# Fitting a nanobody to a charged patch on a DNA repair protein

A surface that mixes lysines and glutamates with a few oily side chains poses an awkward chemical problem. Charged groups are comfortable in water, so a binder that covers them must offer something in return, while still fitting closely against their nonpolar neighbors. Our target, methylated-DNA--[protein]-cysteine S-methyltransferase, presents such a surface, and the binder is a nanobody. Every structure and binding outcome here is computed rather than measured.

Target sequence: MTEFQQLCYKTLKEKVPAGKVITYGGLAKLINHPNAYRAVGSAMNKNPFAPEVPCHRVVKSNGDLGKFAYDISLKVKRLEEESVLVENGKVVDFKKICI

Starting nanobody: QVQLQESGGGLVQAGGSLRLTCALSERTFFLYDMGWFRQPPGKEREFVASLESFENRTHYTDSVKGRFTISRDNAENTLYLQMNSLKTEDTAVYYCAATLGGSSTNPEEYDYWGQGTQVTVSS

This is the structural model for those sequences.
């Protein structure tokens, strides 16, 4: 596991609680690598610690769940267990719950 | 939920040694910054030692430097405090603490706490 991956996982777990979401770009910004959103996406795709490291809370910039290496229905299930509603592949009330 | 459990406390003569153990109930233990605090009889909880998650930085309060060693085993999800050359003033309830927000000497910076283990050093 690279230091970049570890930083992504630690920051995500610390800063994005249940009931909230963040974008790939938002997480990249939080870790002080604002242009690294693609690498953040790779780290989320490779995450072996789901759901304890909550990669299901990372979404696209408009609230779309996007493509995920893991099952998209599992991502929806985990979000809904945390009271984050999903309609038509998008997080409901995205602007209110996005960090 | 993250749960911490201390063990290894007890009664020991001055000059002796004890090793405290703290088990964290989460497989992502390696992400946490860890600390040991203690509460002597009739005093406020005070900082003993801290260990950062992936930078291997340790910090010790002056009174324990050279006598105490903080360490971790990520495979066992366990934090240790090796306490050598114990003095009667080391008598306290010892607490382990964890956070994702960076190690600190300030107990308010730690999000998770154990229940404590009693260490009593007799003369």
């Amino acid at each position: 596991m690279t230091e970049f991956q570890q930083l992504c996982y630690k920051t995500l777990k610390e800063k994005v609680p249940a009931g909230k979401v963040i974008t790939y770009g938002g997480l990249a910004k939080l870790i002080n690598h604002p242009n690294a959103y693609r690498a953040v996406g790779s780290a989320m795709n490779k995450n072996p610690f789901a759901p304890e490291v909550p990669c299901h809370r990372v979404v696209k910039s408009n609230g779309d769940l996007g493509k995920f290496a893991y099952d998209i229905s599992l991502k929806v299930k985990r979000l809904e267990e945390e009271s984050v509603l999903v309609e038509n592949g998008k997080v409901v009330d995205f602007k209110k719950i996005c960090i | 939920q993250v749960q911490l459990q201390e063990s290894g406390g007890g009664l020991v003569q001055a000059g002796g040694s004890l090793r405290l153990t703290c088990a964290l109930s989460e497989r992502t233990f390696f992400l946490y910054d860890m600390g040991w605090f203690r509460q002597p009889p009739g005093k406020e909880r005070e900082f003993v030692a801290s260990l950062e998650s992936f930078e291997n930085r340790t910090h010790y309060t002056d009174s324990v430097k050279g006598r105490f060693t903080i360490s971790r085993d990520n495979a066992e999800n366990t934090l240790y405090l090796q306490m050598n050359s114990l003095k009667t003033e080391d008598t306290a309830v010892y607490y382990c603490a964890a956070t994702l927000g960076g190690s600190s000497t300030n107990p308010e910076e730690y999000d998770y706490w154990g229940q404590g283990t009693q260490v009593t050093v007799s003369s």

Numbering runs sequentially along each chain, without an antibody numbering scheme. The site comprises the target's helical residues E3, Q6, L7, Y9, K10, K13 and E14, and its loop residues M1, P48, F49, A50, E52 and V53. The nanobody meets it with three loops, CDR1, CDR2 and CDR3.

All changes are to the nanobody. Each variant is built on and compared with the reference, the best design so far.

## Variant 1

With R27N in CDR1 and L100H in CDR3, the nanobody is predicted to bind much more weakly. R27 normally hydrogen-bonds to the target's F49 and A50 backbone, rests against F49 and forms a salt bridge with E52. Asparagine lacks its reach and charge, while histidine brings polarity where L100 lies against target K13 and E14. No reliable pose emerges, and either change could be responsible.

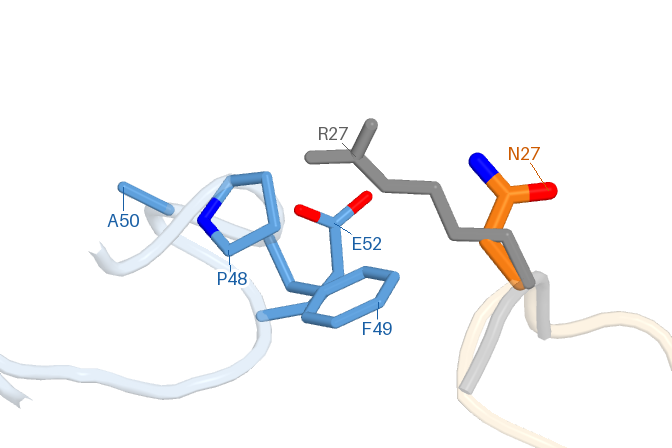
R27N overlaid on the reference pose near target F49, A50 and E52, with the old side chain gray, the new one orange and target residues blue. Only one of the repeated predictions is pictured each time, with dashes for its possible hydrogen bonds; some don't hold up in repeat predictions, and the text doesn't count them.

## Variant 2

D33L in CDR1, paired with F54W in CDR2, underperforms in silico. Leucine cannot reproduce D33's salt bridge to target K10, and tryptophan adds bulk where F54 meets target Q6. Both are plausible costs, though the pose is too uncertain to separate them.

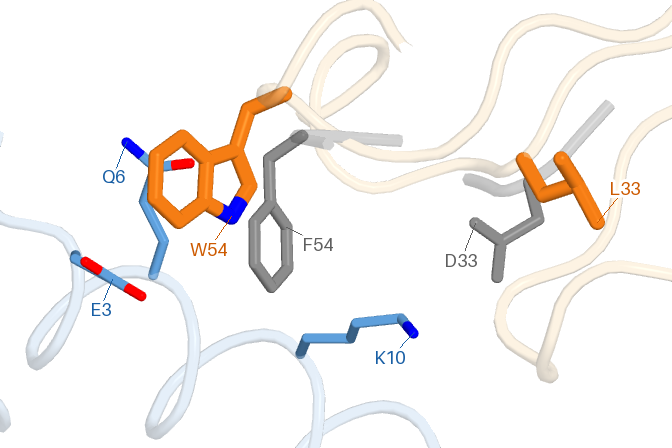
F54W and D33L beside target E3, Q6 and K10.

## Variant 3

The CDR2 changes S53T and F54I give a design that is expected to be a stronger binder. S53's hydrogen bond to target K10 gives way to close contact from threonine. Where F54 touched only Q6, isoleucine meets the target's E3, Q6 and L7, suggesting that a compact, branched side chain fits this helix better.

Backbone hydrogen bonds also appear from binder F30 to target Q6 and from binder L100 to target K10. Both changes enter the reference.

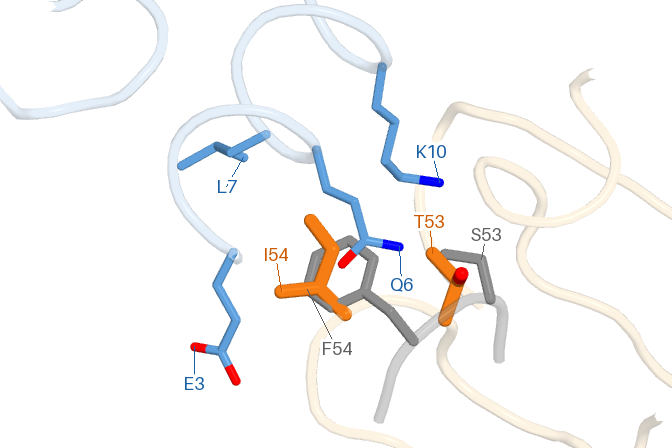
F54I and S53T with target E3, Q6, L7 and K10.

## Variant 4

Combining E26F and Y32M in CDR1 is predicted to weaken binding greatly. Both original residues engage target K13, E26 through a salt bridge and Y32 through close contact. Losing the acid and the ring together may leave that lysine poorly accommodated, but there is no dependable pose to confirm it.

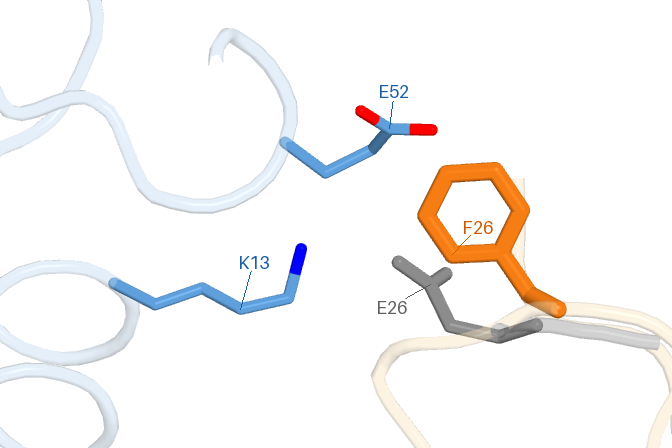
E26F overlaid on the reference pose, with target K13 and E52.

## Variant 5

R27K and F30L, both in CDR1, underperform badly in silico, and the complex cannot be placed with confidence. Lysine keeps the charge but lacks arginine's flat guanidinium group, which suits simultaneous bonding to the target's loop backbone and E52. Leucine replaces a ring that touches target M1, Q6 and F49. Even conservative changes can be costly in combination.

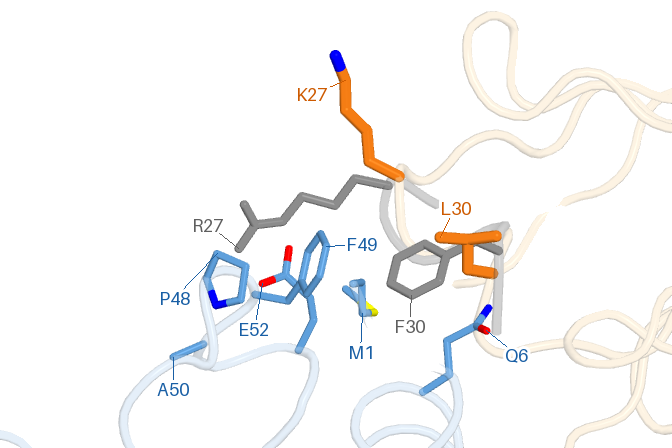
F30L and R27K overlaid on the reference pose near target M1, Q6, F49 and E52.

## Variant 6

The design carrying R27T and L100Y is expected to be a far weaker binder. Threonine is too short and lacks the charge to take over R27's bonds to the target loop, and tyrosine puts a large ring where leucine fits against target K13 and E14. The new contacts remain unresolved.

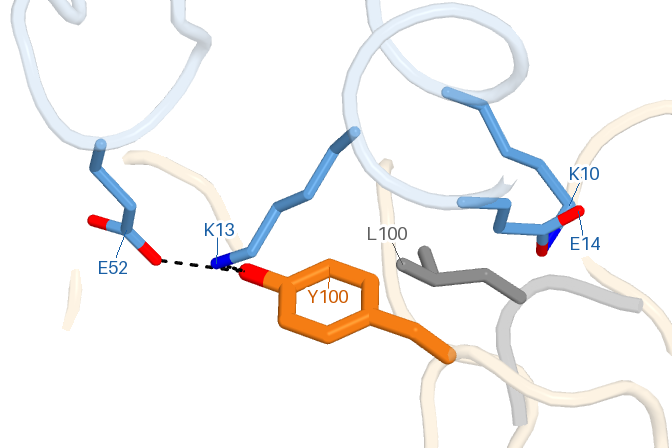
L100Y with target K10, K13, E14 and E52.

## Variant 7

L31Q in CDR1 and G101E in CDR3 sharply underperform in silico. L31 nestles against target Q6, Y9 and K10, with a backbone hydrogen bond to K10, and glutamine makes that spot more polar. G101 only grazes target E14, but a glutamate there could repel it. Without a trustworthy pose, both explanations are tentative.

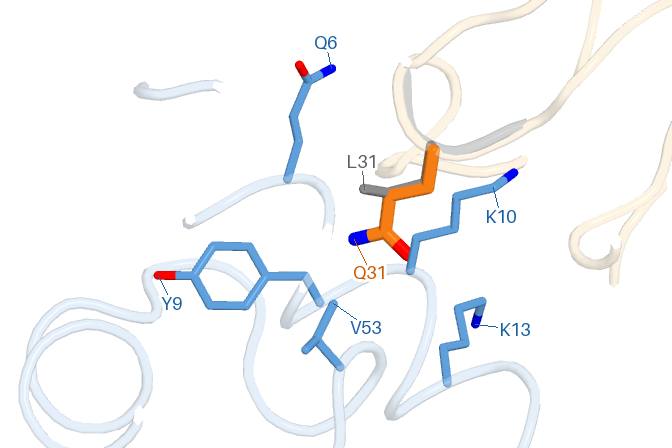
L31Q overlaid on the reference pose among target Q6, Y9, K10 and K13.

## Variant 8

With E55K in CDR2 and G102E in CDR3, the nanobody is predicted to bind more tightly. E55 had no stable partner, whereas K55 forms a salt bridge with target E3. Position 102 makes no lasting contact before or after.

Binder I54 also gains contact with target K10, and binder G101 gains a backbone hydrogen bond to it. The new charge pair is the likeliest explanation, although it is not tested alone. Both changes carry forward.

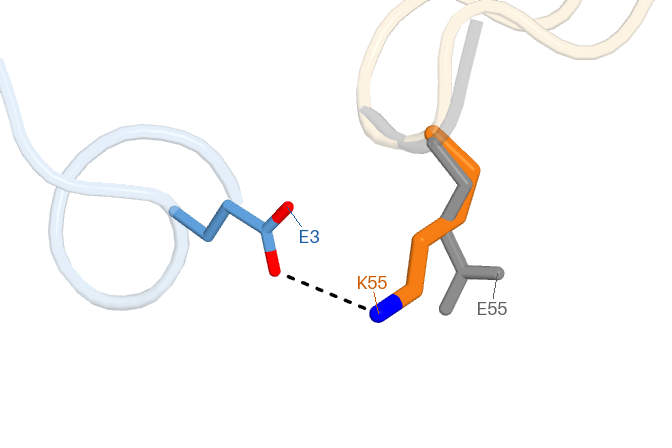
E55K beside target E3.

## Variant 9

T53Q and I54T in CDR2 are expected to make a much weaker binder. In the reference, T53 hydrogen-bonds to target Q6 and touches K10, while I54 covers E3, Q6, L7 and K10. Glutamine may be too long at 53, and threonine offers less nonpolar surface at 54. The prediction settles on no clear arrangement.

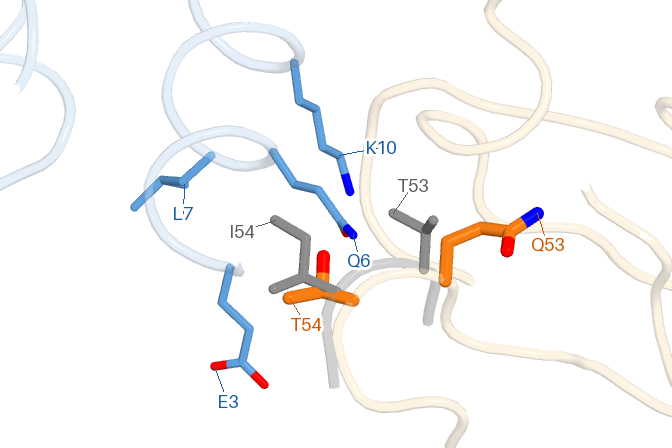
I54T and T53Q near target E3, Q6, L7 and K10.

## Variant 10

N56G in CDR2 together with D111S in CDR3 outperforms in silico. Neither position holds a steady contact before or after, and binder I54 actually loses touch with target K10. The contacts do not explain the gain, though loop flexibility or overall charge might contribute. This pair joins the reference.

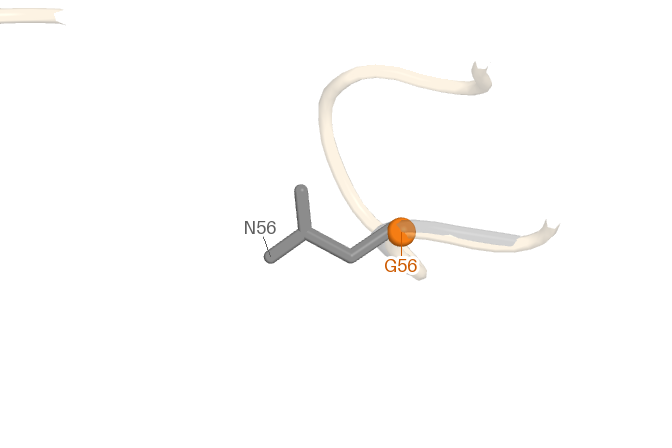
N56G, with no target residue close enough to be drawn.

## Variant 11

Changing CDR1 with F30L and L31N is predicted to weaken binding substantially. The original pair spreads over target M1, Q6, F49, Y9 and K10, with backbone hydrogen bonds to Q6 and K10. Shrinking one side chain and making the other polar probably erodes this patch, and no convincing pose remains.

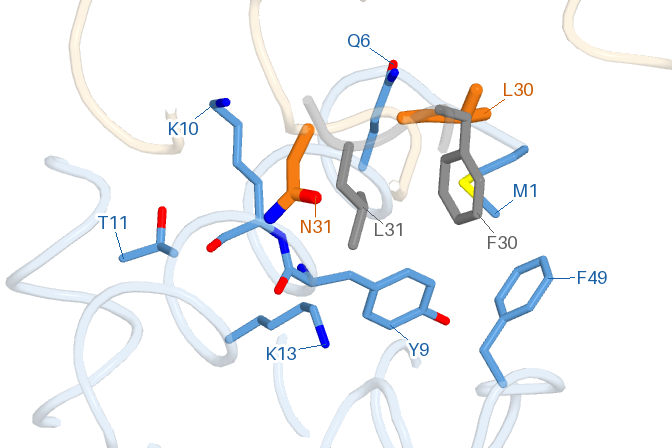
L31N and F30L overlaid on the reference pose near target M1, Q6, Y9, K10 and F49.

## Variant 12

F30D and Y32Q, also in CDR1, underperform by a wide margin in silico and leave the pose undetermined. Y32 now only brushes target K10 and K13, so suspicion falls more on aspartate at 30. Burying its charge against target M1 and F49 would likely be costly.

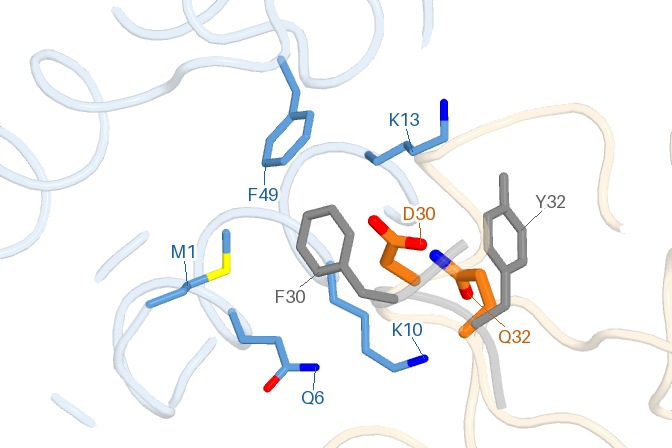
F30D and Y32Q overlaid on the reference pose near target M1, Q6, K10, K13 and F49.

## Variant 13

The pairing of F30L with L31P is expected to be a far weaker binder. Besides the smaller side chain at 30, proline constrains the backbone just where CDR1 hydrogen-bonds to target Q6 and K10. That could distort the loop, though no reliable pose is available to show it.

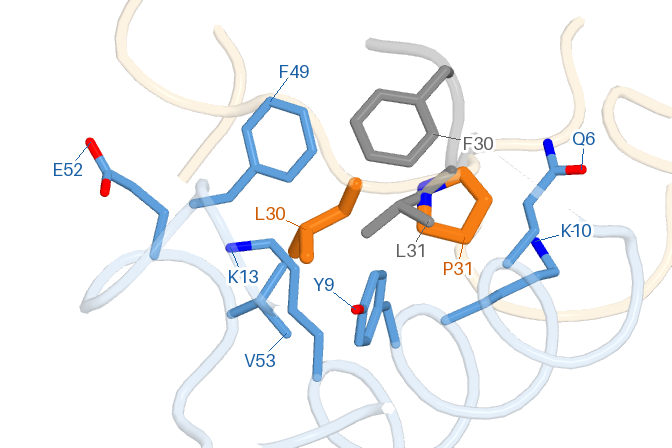
L31P and F30L overlaid on the reference pose near target Q6, Y9, K10 and F49.

## Variant 14

With D33T and L100F, predicted binding is much weaker. T33 makes no steady contact, so the salt bridge to target K10 disappears. F100 keeps leucine's backbone hydrogen bond and its contacts with target K13 and E14, and also touches K10.

Elsewhere, binder F30 and T53 lose their hydrogen bonds to target Q6, and binder L31 loses its bond to K10. The missing acid or the bulkier ring seems to unsettle neighboring loops.

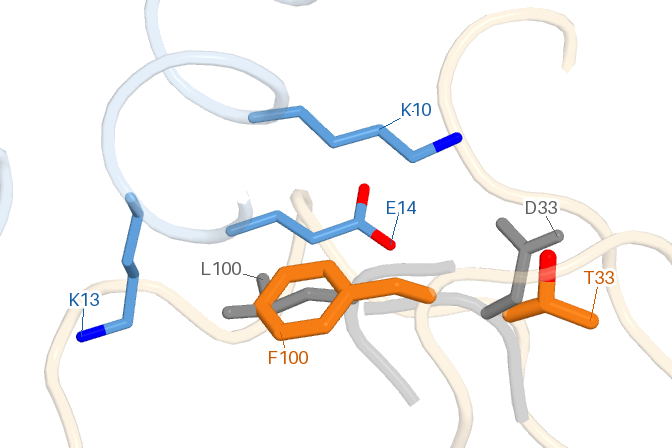
L100F and D33T with target K10, K13 and E14.

## Variant 15

F30V in CDR1 and G101K in CDR3 perform about as well as the reference in silico. Valine gives up side-chain contact with target Q6 but keeps the backbone hydrogen bond to it, and still touches M1 and F49. K101 loses glycine's backbone bond to target K10 and only skims K10 and E14.

An aromatic ring at 30 therefore looks dispensable, at least in this pairing, so the earlier F30L results may owe much to the accompanying changes. The reference stays as it is.

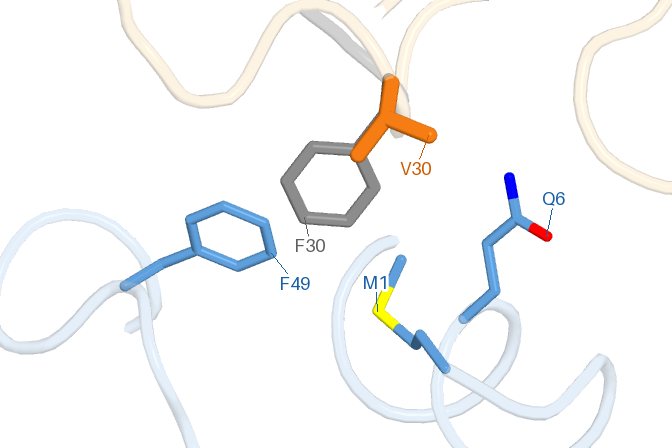
F30V beside target M1, Q6 and F49.

## Variant 16

R27K combined with D33W is predicted to bind far more weakly. K27 has only a backbone hydrogen bond to target E52 in place of arginine's network, and W33 finds no steady partner where aspartate paired with target K10.

Binder T28 gains a backbone bond to target E52, but binder E26 now presses against that same acid, bringing like charges together. The hydrogen bonds from binder F30, L31 and T53 vanish, suggesting that CDR1 has slipped out of register.

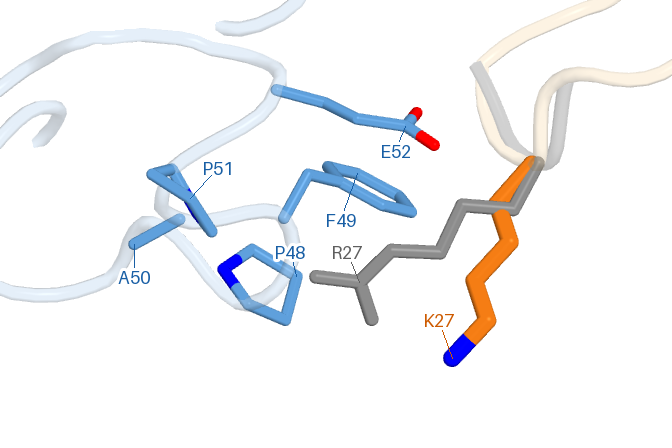
R27K near target P48, F49, A50 and E52.

## Variant 17

L31V in CDR1 and I54L in CDR2 underperform in silico. V31 keeps its backbone bond to target K10 but trades contact with Y9 for K13. L54 retains target Q6 and L7 while exchanging E3 for K10, and binder F30 shifts its contact from target Q6 to Y9. Both replacements are hydrophobic, so shape is the probable issue.

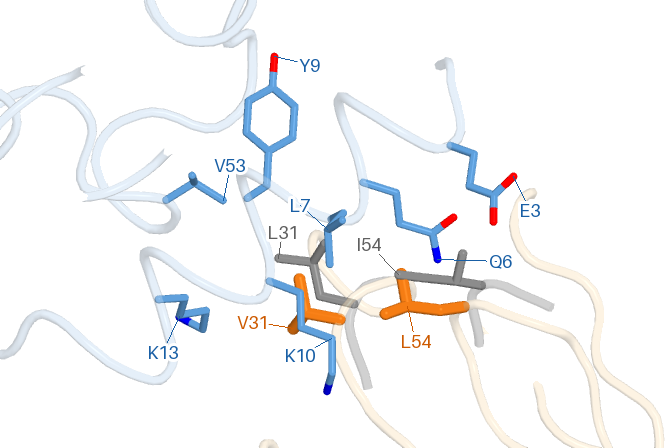
L31V and I54L with target E3, Q6, L7, Y9, K10 and K13.

## Variant 18

T58A in CDR2 and S103A in CDR3 yield a design expected to be a stronger binder. Each removes a hydroxyl group at a position with no stable target contact before or after. Any benefit is presumably indirect, since the contacts offer no explanation. The reference takes on both changes.

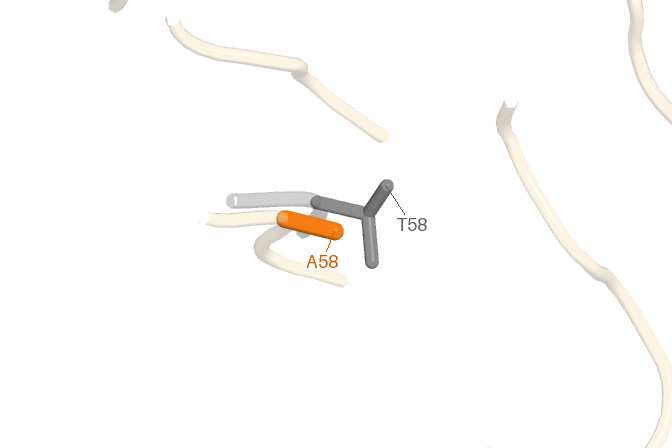
T58A, with no target residue near enough to appear.

## Variant 19

The CDR3 changes L100M and G101A underperform heavily in silico. Methionine preserves leucine's contacts with target K13 and E14 and its backbone bond to K10. A101 loses glycine's bond to K10, but so did K101 in variant 15, without an overall penalty.

Binder L31 gains contact with target K13, while binder D33 loses its salt bridge to K10. That loss may matter more, showing how a change can act through another loop.

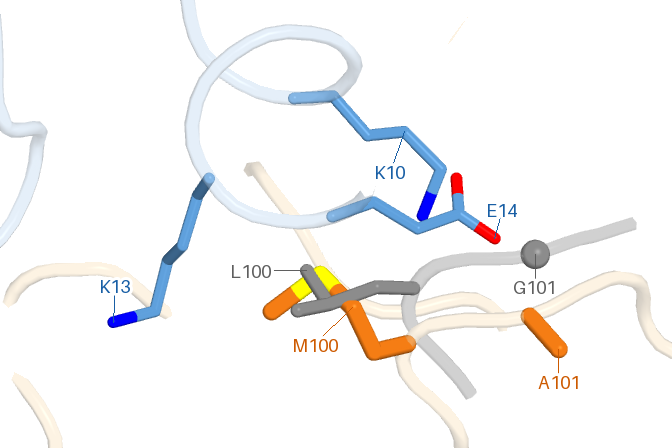
L100M and G101A near target K10, K13 and E14.

## What this target wants from a binder

The best design is variant 18, which carries S53T, F54I, E55K, N56G, T58A, G102E, S103A and D111S. It is predicted to bind much more tightly than the starting nanobody, with a confidently modelled interface.

Final nanobody: QVQLQESGGGLVQAGGSLRLTCALSERTFFLYDMGWFRQPPGKEREFVASLETIKGRAHYTDSVKGRFTISRDNAENTLYLQMNSLKTEDTAVYYCAATLGEASTNPEEYSYWGQGTQVTVSS

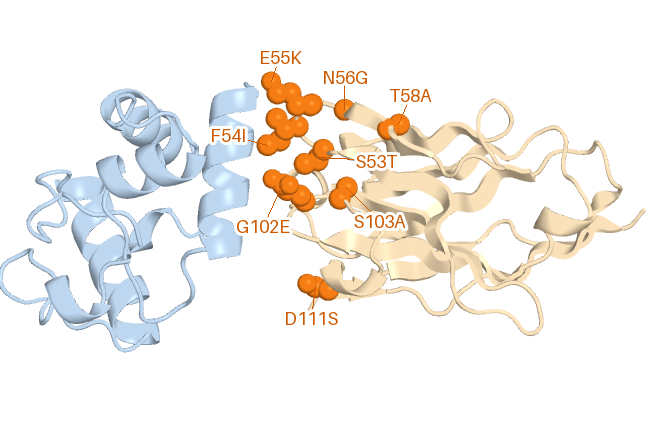
The final complex, with the target pale blue, the nanobody pale orange and side chains that differ from the start shown as orange spheres.

The predictions favor matching the target's charges one by one: binder E26 with target K13, R27 with E52, D33 with K10, and K55 with E3. Arginine looks especially suitable at 27 because it also bonds to the target's loop backbone. Target K10 is the hub, additionally receiving backbone hydrogen bonds from binder L31, L100 and G101.

Between those charges, the models favor well-fitted nonpolar side chains on the binder. These are phenylalanine, or possibly valine, at 30 against target M1 and F49; leucine at 31 against Y9; isoleucine at 54 against L7; and leucine at 100 along K13 and E14. A small, polar threonine at 53 supplies a hydrogen bond to target Q6.

They disfavor replacing R27, D33 or L100, putting polar residues at 30, 31 or 54, and placing proline at 31. Because every change came with a partner, these preferences are inferences, best supported where several variants agree.